# Exploring a minibinder interface, one side chain at a time

The target is a Surface-adhesin protein E-like domain-containing protein from Cyanophyceae.

Target sequence: MLQRLYRIVPLPFITLILVSGLEPVSAEETLIDAQCQLYPPINVTANCSVASFIDPAKVEIYNDDRKFWRRVDYYRRGSDRNQITRSLLYENVDCIERKIATLRTIDYSRTGQYSQIKPLKFILPEQQTGAQKNIVSFVCNLQ

Starting minibinder: MENFFLYAVPEKKGKKFAKLLKKHPEFKAKIYKYSENVVAVRIISDLDYDEAERKLVELLKEAKK

Structure prediction before any mutation:
Amino acid sequence: MLQRLYRIVPLPFITLILVSGLEPVSAEETLIDAQCQLYPPINVTANCSVASFIDPAKVEIYNDDRKFWRRVDYYRRGSDRNQITRSLLYENVDCIERKIATLRTIDYSRTGQYSQIKPLKFILPEQQTGAQKNIVSFVCNLQ
Amino acid sequence: MENFFLYAVPEKKGKKFAKLLKKHPEFKAKIYKYSENVVAVRIISDLDYDEAERKLVELLKEAKK
């Protein structure tokens, strides 16, 4: 019985809200930050060129540290096949000092992927970009 | 080849836009909360980039209604 179907839904789990069968499994990515530019014909809509997503269910918690993969999507016209369209960043946040480091990256283009391990270098709060501040705030406030 | 788009839209307009997209099988869309009264709509399409963009802009205008 422990091979239960409930693992696919779960209370997990997922809060079970049965509704027309639209219910997603938990583990849903959250949009953390996006770089958007107002789209001229309609000043109330912004076209976004890059966005960051984190799955909060996959954030690893180690005391005051958070380790997680962040997905960065680049919304670009596909004319250059070698340009990066997606990056995965493995990041470590220290929630006491609220500093962030990138430990690994995987960059994807239309022609392939490139992985890199980064030397440990924490970016202090006063040197963080707006996106990094949003990332730190998000992962440090997870319940 | 898939093309991806992300639009930040006032919440009411963004929800209407996402509903309109459901009627267009050439688009797959997901809605995310972005800020207090703004949502982000992420779209995936196999259409040519310029054709997809043109259709999406038209649907965005229609969602304003």

Every structure and outcome here comes from computer prediction, and none is a laboratory measurement.

## Three strands and a helix

The first mutant is Y32H, on the binder's second strand, where tyrosine rests against the target's L31 and F53. It ranks worse than the starting design. No reliable pose emerges, so any explanation is tentative, but a smaller, more polar ring probably covers those hydrophobic residues less well.

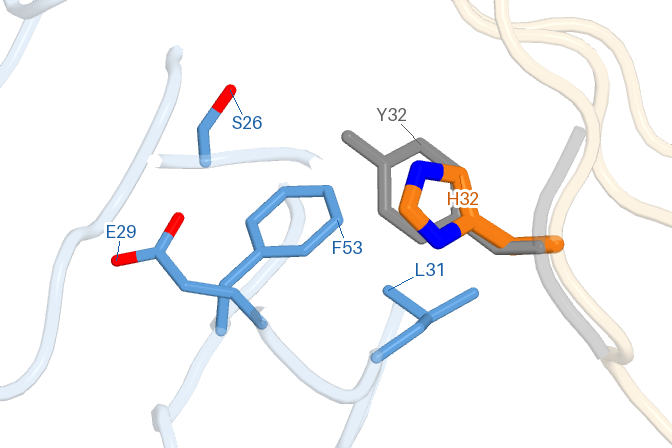
Y32H near target L31 and F53, with the old side chain in gray, the new one in orange and target residues in blue. The close-ups each come from a single predicted structure, whose polar contacts are dashed; the text counts only contacts that most of the models share.

E53L changes a glutamate on the binder's second helix that only grazes target Y39 and R77. Computed binding drops sharply, and the complex cannot be placed with confidence. Such light contacts hardly explain the loss, though a negative charge near R77 may be useful.

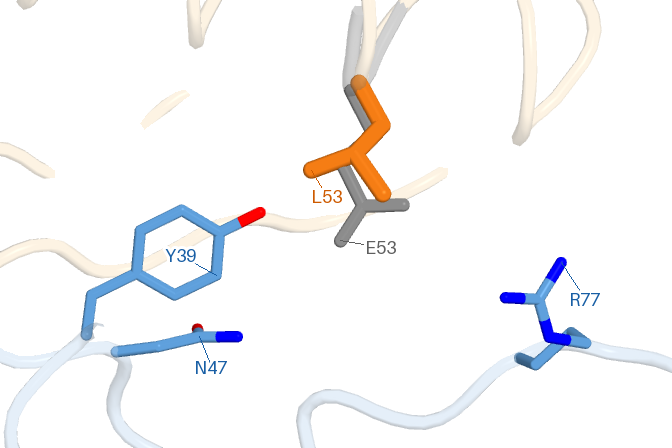
E53L laid onto the earlier design's pose, with target Y39, N47 and R77.

On the binder's first strand, L6 forms a backbone hydrogen bond with target C48 and lays its side chain against C48 and Y75. The mutant L6V ranks far worse. Its pose is uncertain, but valine is shorter and branches closer to the backbone, so it may not fill the same space.

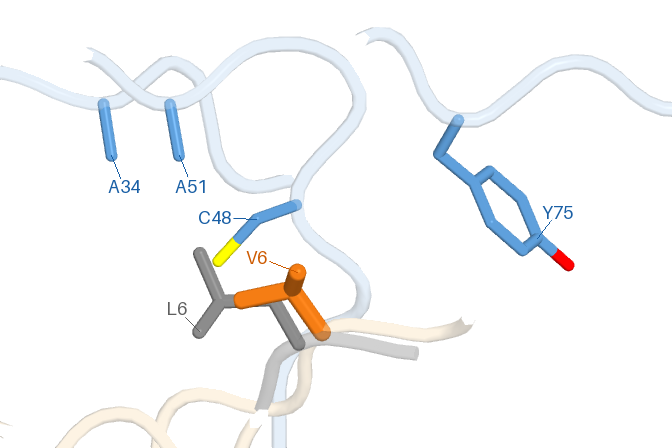
L6V with target A34, C48, A51 and Y75.

Y34A removes a second-strand ring that touches target L31 and A34 and hydrogen-bonds to the backbone of the latter. Predicted affinity increases greatly, making this the current lead. The alanine only brushes L31, but contacts appear elsewhere: binder V9 meets target T45, and binder V57 and L60 meet target I42. The tyrosine may have been keeping the rest of the binder from settling in.

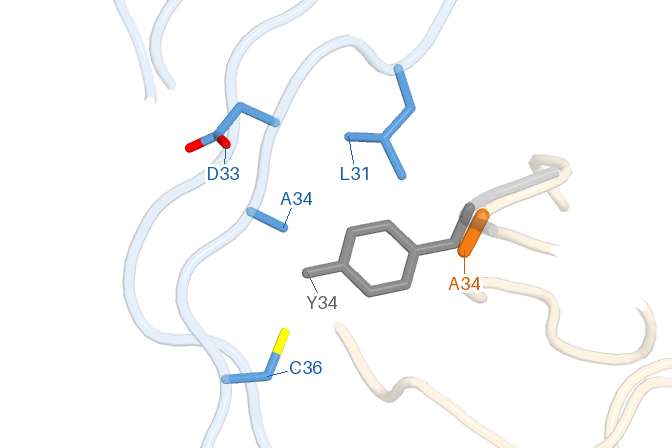
Y34A with target L31, D33, A34 and C36.

Building on Y34A, A8I enlarges a first-strand residue whose backbone pairs with target A46. The predicted effect is negative. Isoleucine keeps the pairing and reaches target C36 and C48, but a salt bridge that the current lead makes between binder E53 and target R77 disappears. Extra bulk here perhaps disturbs the fit further away.

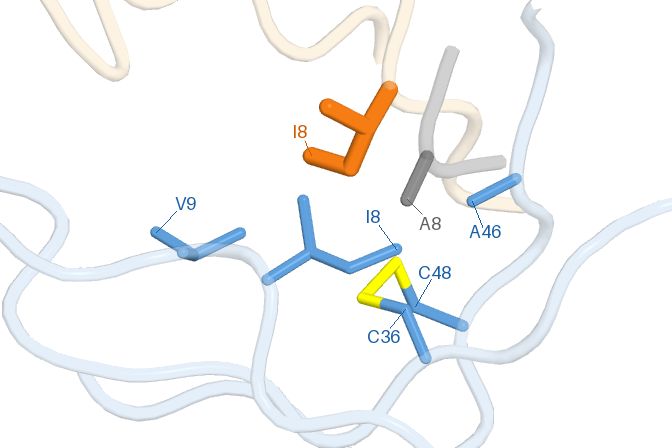
A8I with target C36, A46 and C48.

Y32V returns to the binder tyrosine lying on target L31 and F53. Computed binding goes down steeply. Valine scarcely reaches either residue, and although binder L60 picks up target T45, binder Y7 loses target Y39. Together with the histidine result, this suggests that the patch needs a large, mostly nonpolar side chain.

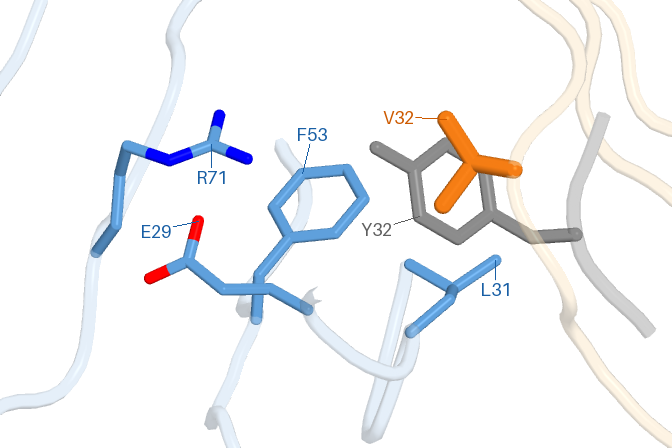
Y32V with target E29, L31, F53 and R71.

L6E puts an acid in place of the binder leucine that sits against target C48 and Y75. It is predicted to diminish binding greatly. There is no trustworthy pose to inspect, but burying a charge in a hydrophobic spot is usually costly.

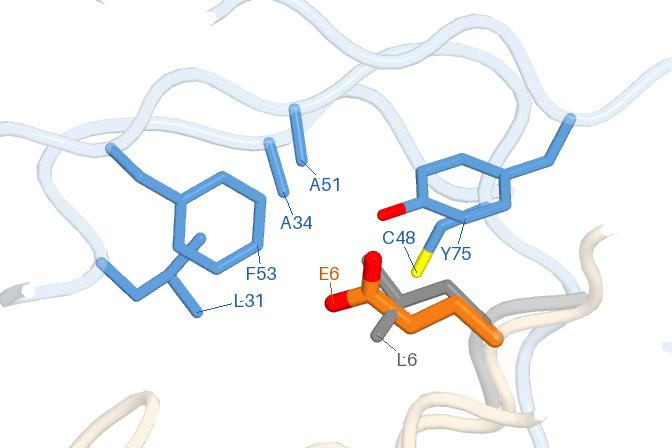
L6E laid onto the earlier design's pose, with target L31, C48, F53 and Y75.

With A8P, proline replaces the binder alanine that is backbone-bonded to target A46. This mutant ranks far below the current lead. Proline touches target C36 and C48, but the bond to A46 is gone and the binder shifts. Among other changes, binder P10 leaves target V44 and binder Y32 leaves target L31. Proline has no amide hydrogen to donate, which likely breaks the strand pairing.

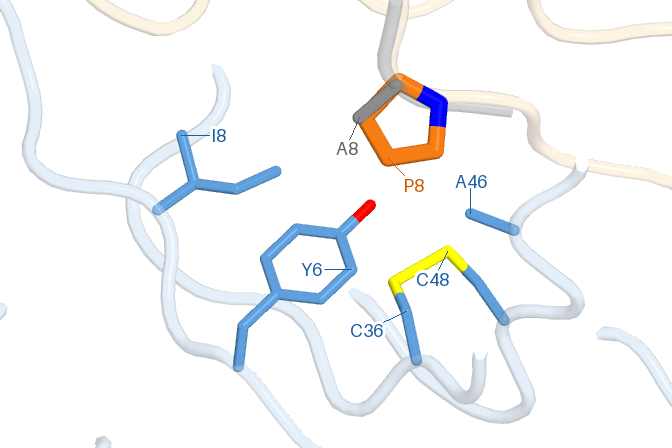
A8P with target C36, A46 and C48, the old binder laid onto the new pose.

## Around the target's loops

L60Y alters a leucine on the binder's second helix that leans on target I42. Predicted affinity decreases. The tyrosine lands on target N43 instead, and the pose moves: binder A8 loses its backbone bond to target A46, while binder L6 gains one to target N47. The larger ring seems to push the paired strands out of their alignment.

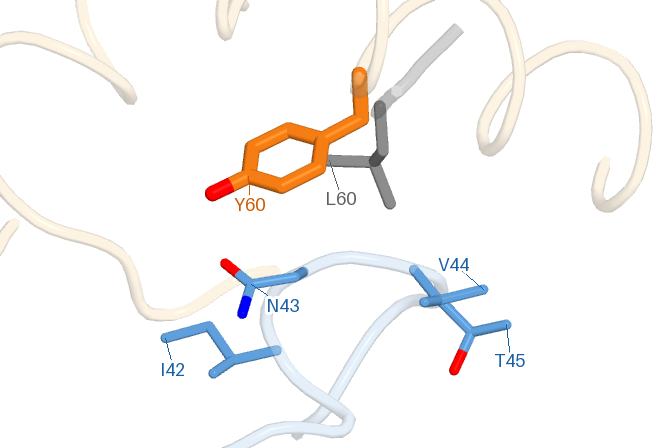
L60Y with target I42, N43, V44 and T45.

On the same helix, D50R reverses the charge of an aspartate that forms a salt bridge with target R77. Computed binding goes down. Two arginines now sit close together, and binder E53 also loses its bridge to R77. Repulsion in place of attraction is the likely cause.

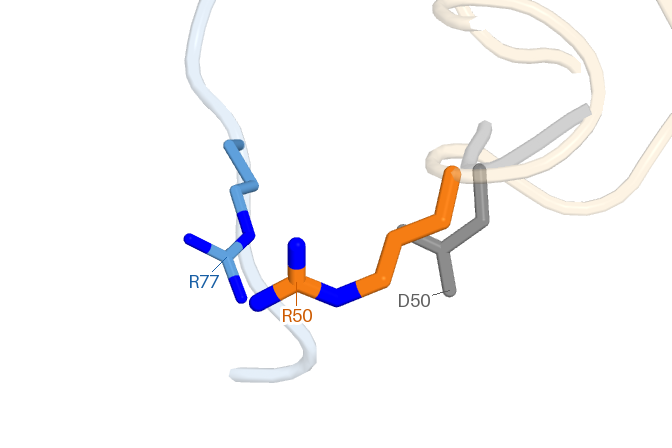
D50R with target R77.

Binder V9, on the first strand, touches target T45, and the next mutant is V9P. The predicted effect is strongly negative. Proline holds no consistent contact with the target, and the binder changes position. Valine suits a β-strand, whereas proline probably distorts it right beside the backbone pairing at binder A8.

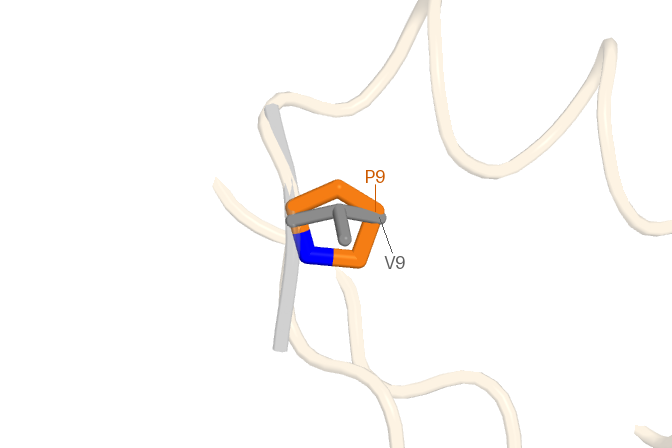
V9P, with the old binder laid onto the new pose and no target residue near enough to draw.

## Facing target L31 and Y75

A40L lengthens an alanine on the binder's third strand that makes only faint contact with target L31. It ranks worse. Leucine does pack against L31, and binder R42 gains a hydrogen bond to target Y75, so the contacts offer no clear reason for the decline.

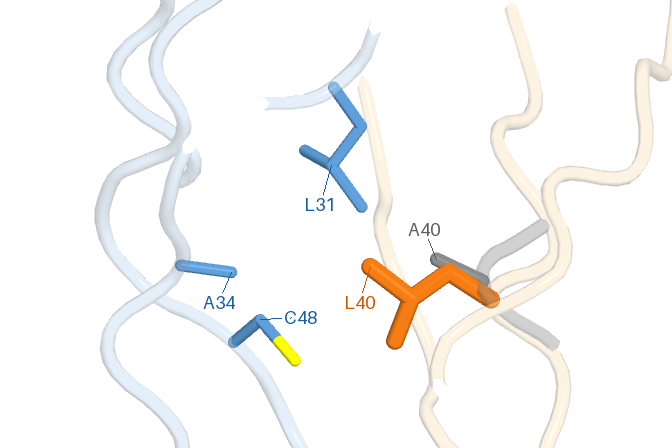
A40L with target L31, A34 and C48.

L6I swaps the binder leucine against target C48 and Y75 for its isomer. Predicted affinity falls a long way. Isoleucine keeps the backbone bond and both packing partners, and binder R42 again bonds to Y75, so the contacts do not account for the loss. Since valine also fares badly, branching next to the backbone may be the wrong shape for this site.

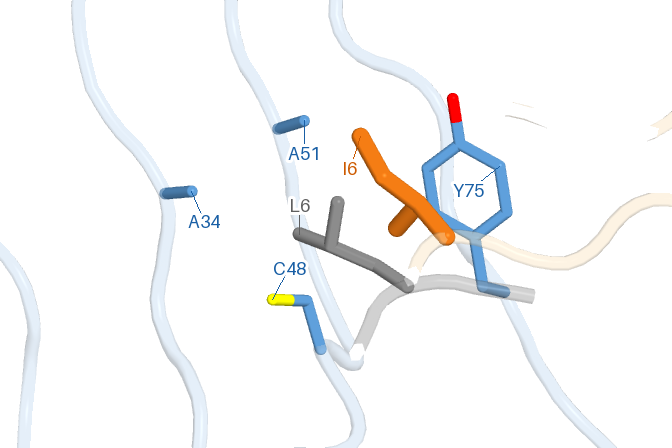
L6I with target A34, C48, A51 and Y75.

R42Y replaces an arginine on the binder's third strand that lies against target Y75, close to the like charges of target R71 and R86. The mutation is predicted to diminish binding. Yet the tyrosine packs against target F53 and Y75 and hydrogen-bonds to R71, D73 and R86. These contacts look favorable and leave the result unexplained, unless the long ring is an awkward fit.

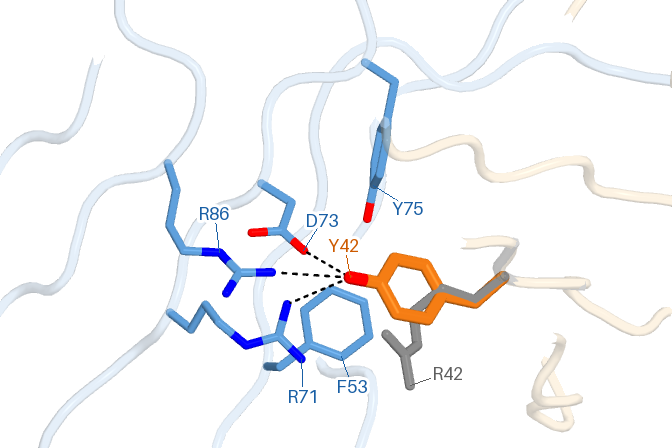
R42Y with target F53, R71, D73, Y75 and R86, the old binder laid onto the new pose.

R42H puts histidine in place of that same binder arginine, beside target Y75, R71 and R86. Computed binding goes up, and the current lead now carries Y34A and R42H. Histidine stays against Y75 and hydrogen-bonds to both it and target D73. Losing the positive charge may help, but tyrosine loses it too, so histidine's compact size probably matters as well.

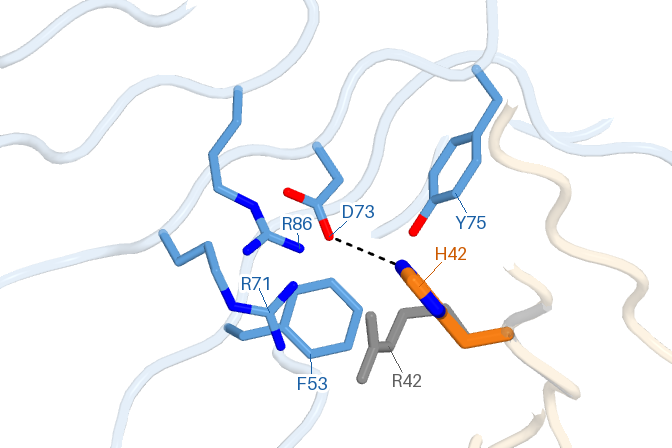
R42H with target F53, R71, D73, Y75 and R86.

Near the start of the binder's first strand, F4R replaces a phenylalanine that rests on target Y75. This mutation is predicted to boost binding and joins the current lead. Arginine still lies against Y75 and adds a hydrogen bond to the backbone of target T85. That bond may outweigh both the nearby positive charge of target R86 and the loss of the bond between binder H42 and target D73.

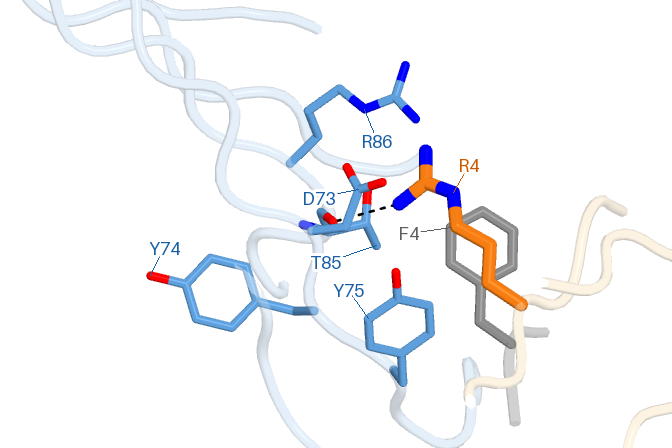
F4R with target D73, Y75, T85 and R86.

## The whole interface

The best design combines Y34A, R42H and F4R. It ranks far better than the starting minibinder, and its interface is predicted with confidence.

Final sequence: MENRFLYAVPEKKGKKFAKLLKKHPEFKAKIYKASENVVAVHIISDLDYDEAERKLVELLKEAKK

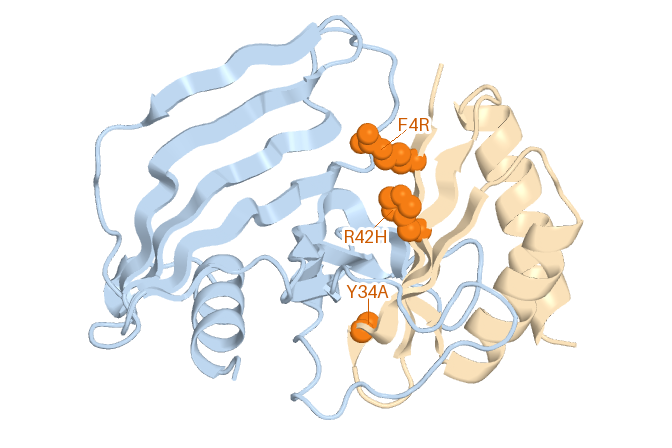
The final complex, with the target in pale blue, the binder in pale orange and the side chains that differ from the start as orange spheres.

The predictions favor a binder whose first strand pairs with the target's, joining binder L6 to target C48 and binder A8 to target A46. Along that strand they prefer leucine at 6 over valine, isoleucine or glutamate, a small alanine at 8, and valine at 9 against target T45. Proline at 8 or 9 is best avoided.

On the binder's other strands, the preference is for a large aromatic at 32 to cover target L31 and F53, with small residues at 34 and 40. Around target Y75, the favored side chains both pack and hydrogen-bond: a compact histidine at binder 42, and an arginine at binder 4 that reaches the backbone of target T85.

On the binder's second helix, the predictions favor keeping the acids D50 and E53 near target R77 and Y39, and leucine at 60 against target I42. They disfavor a positive charge at 50 and a bulky ring at 60. Extra bulk deserves caution even when it adds contacts, since the largest predicted gain here comes from trimming a side chain.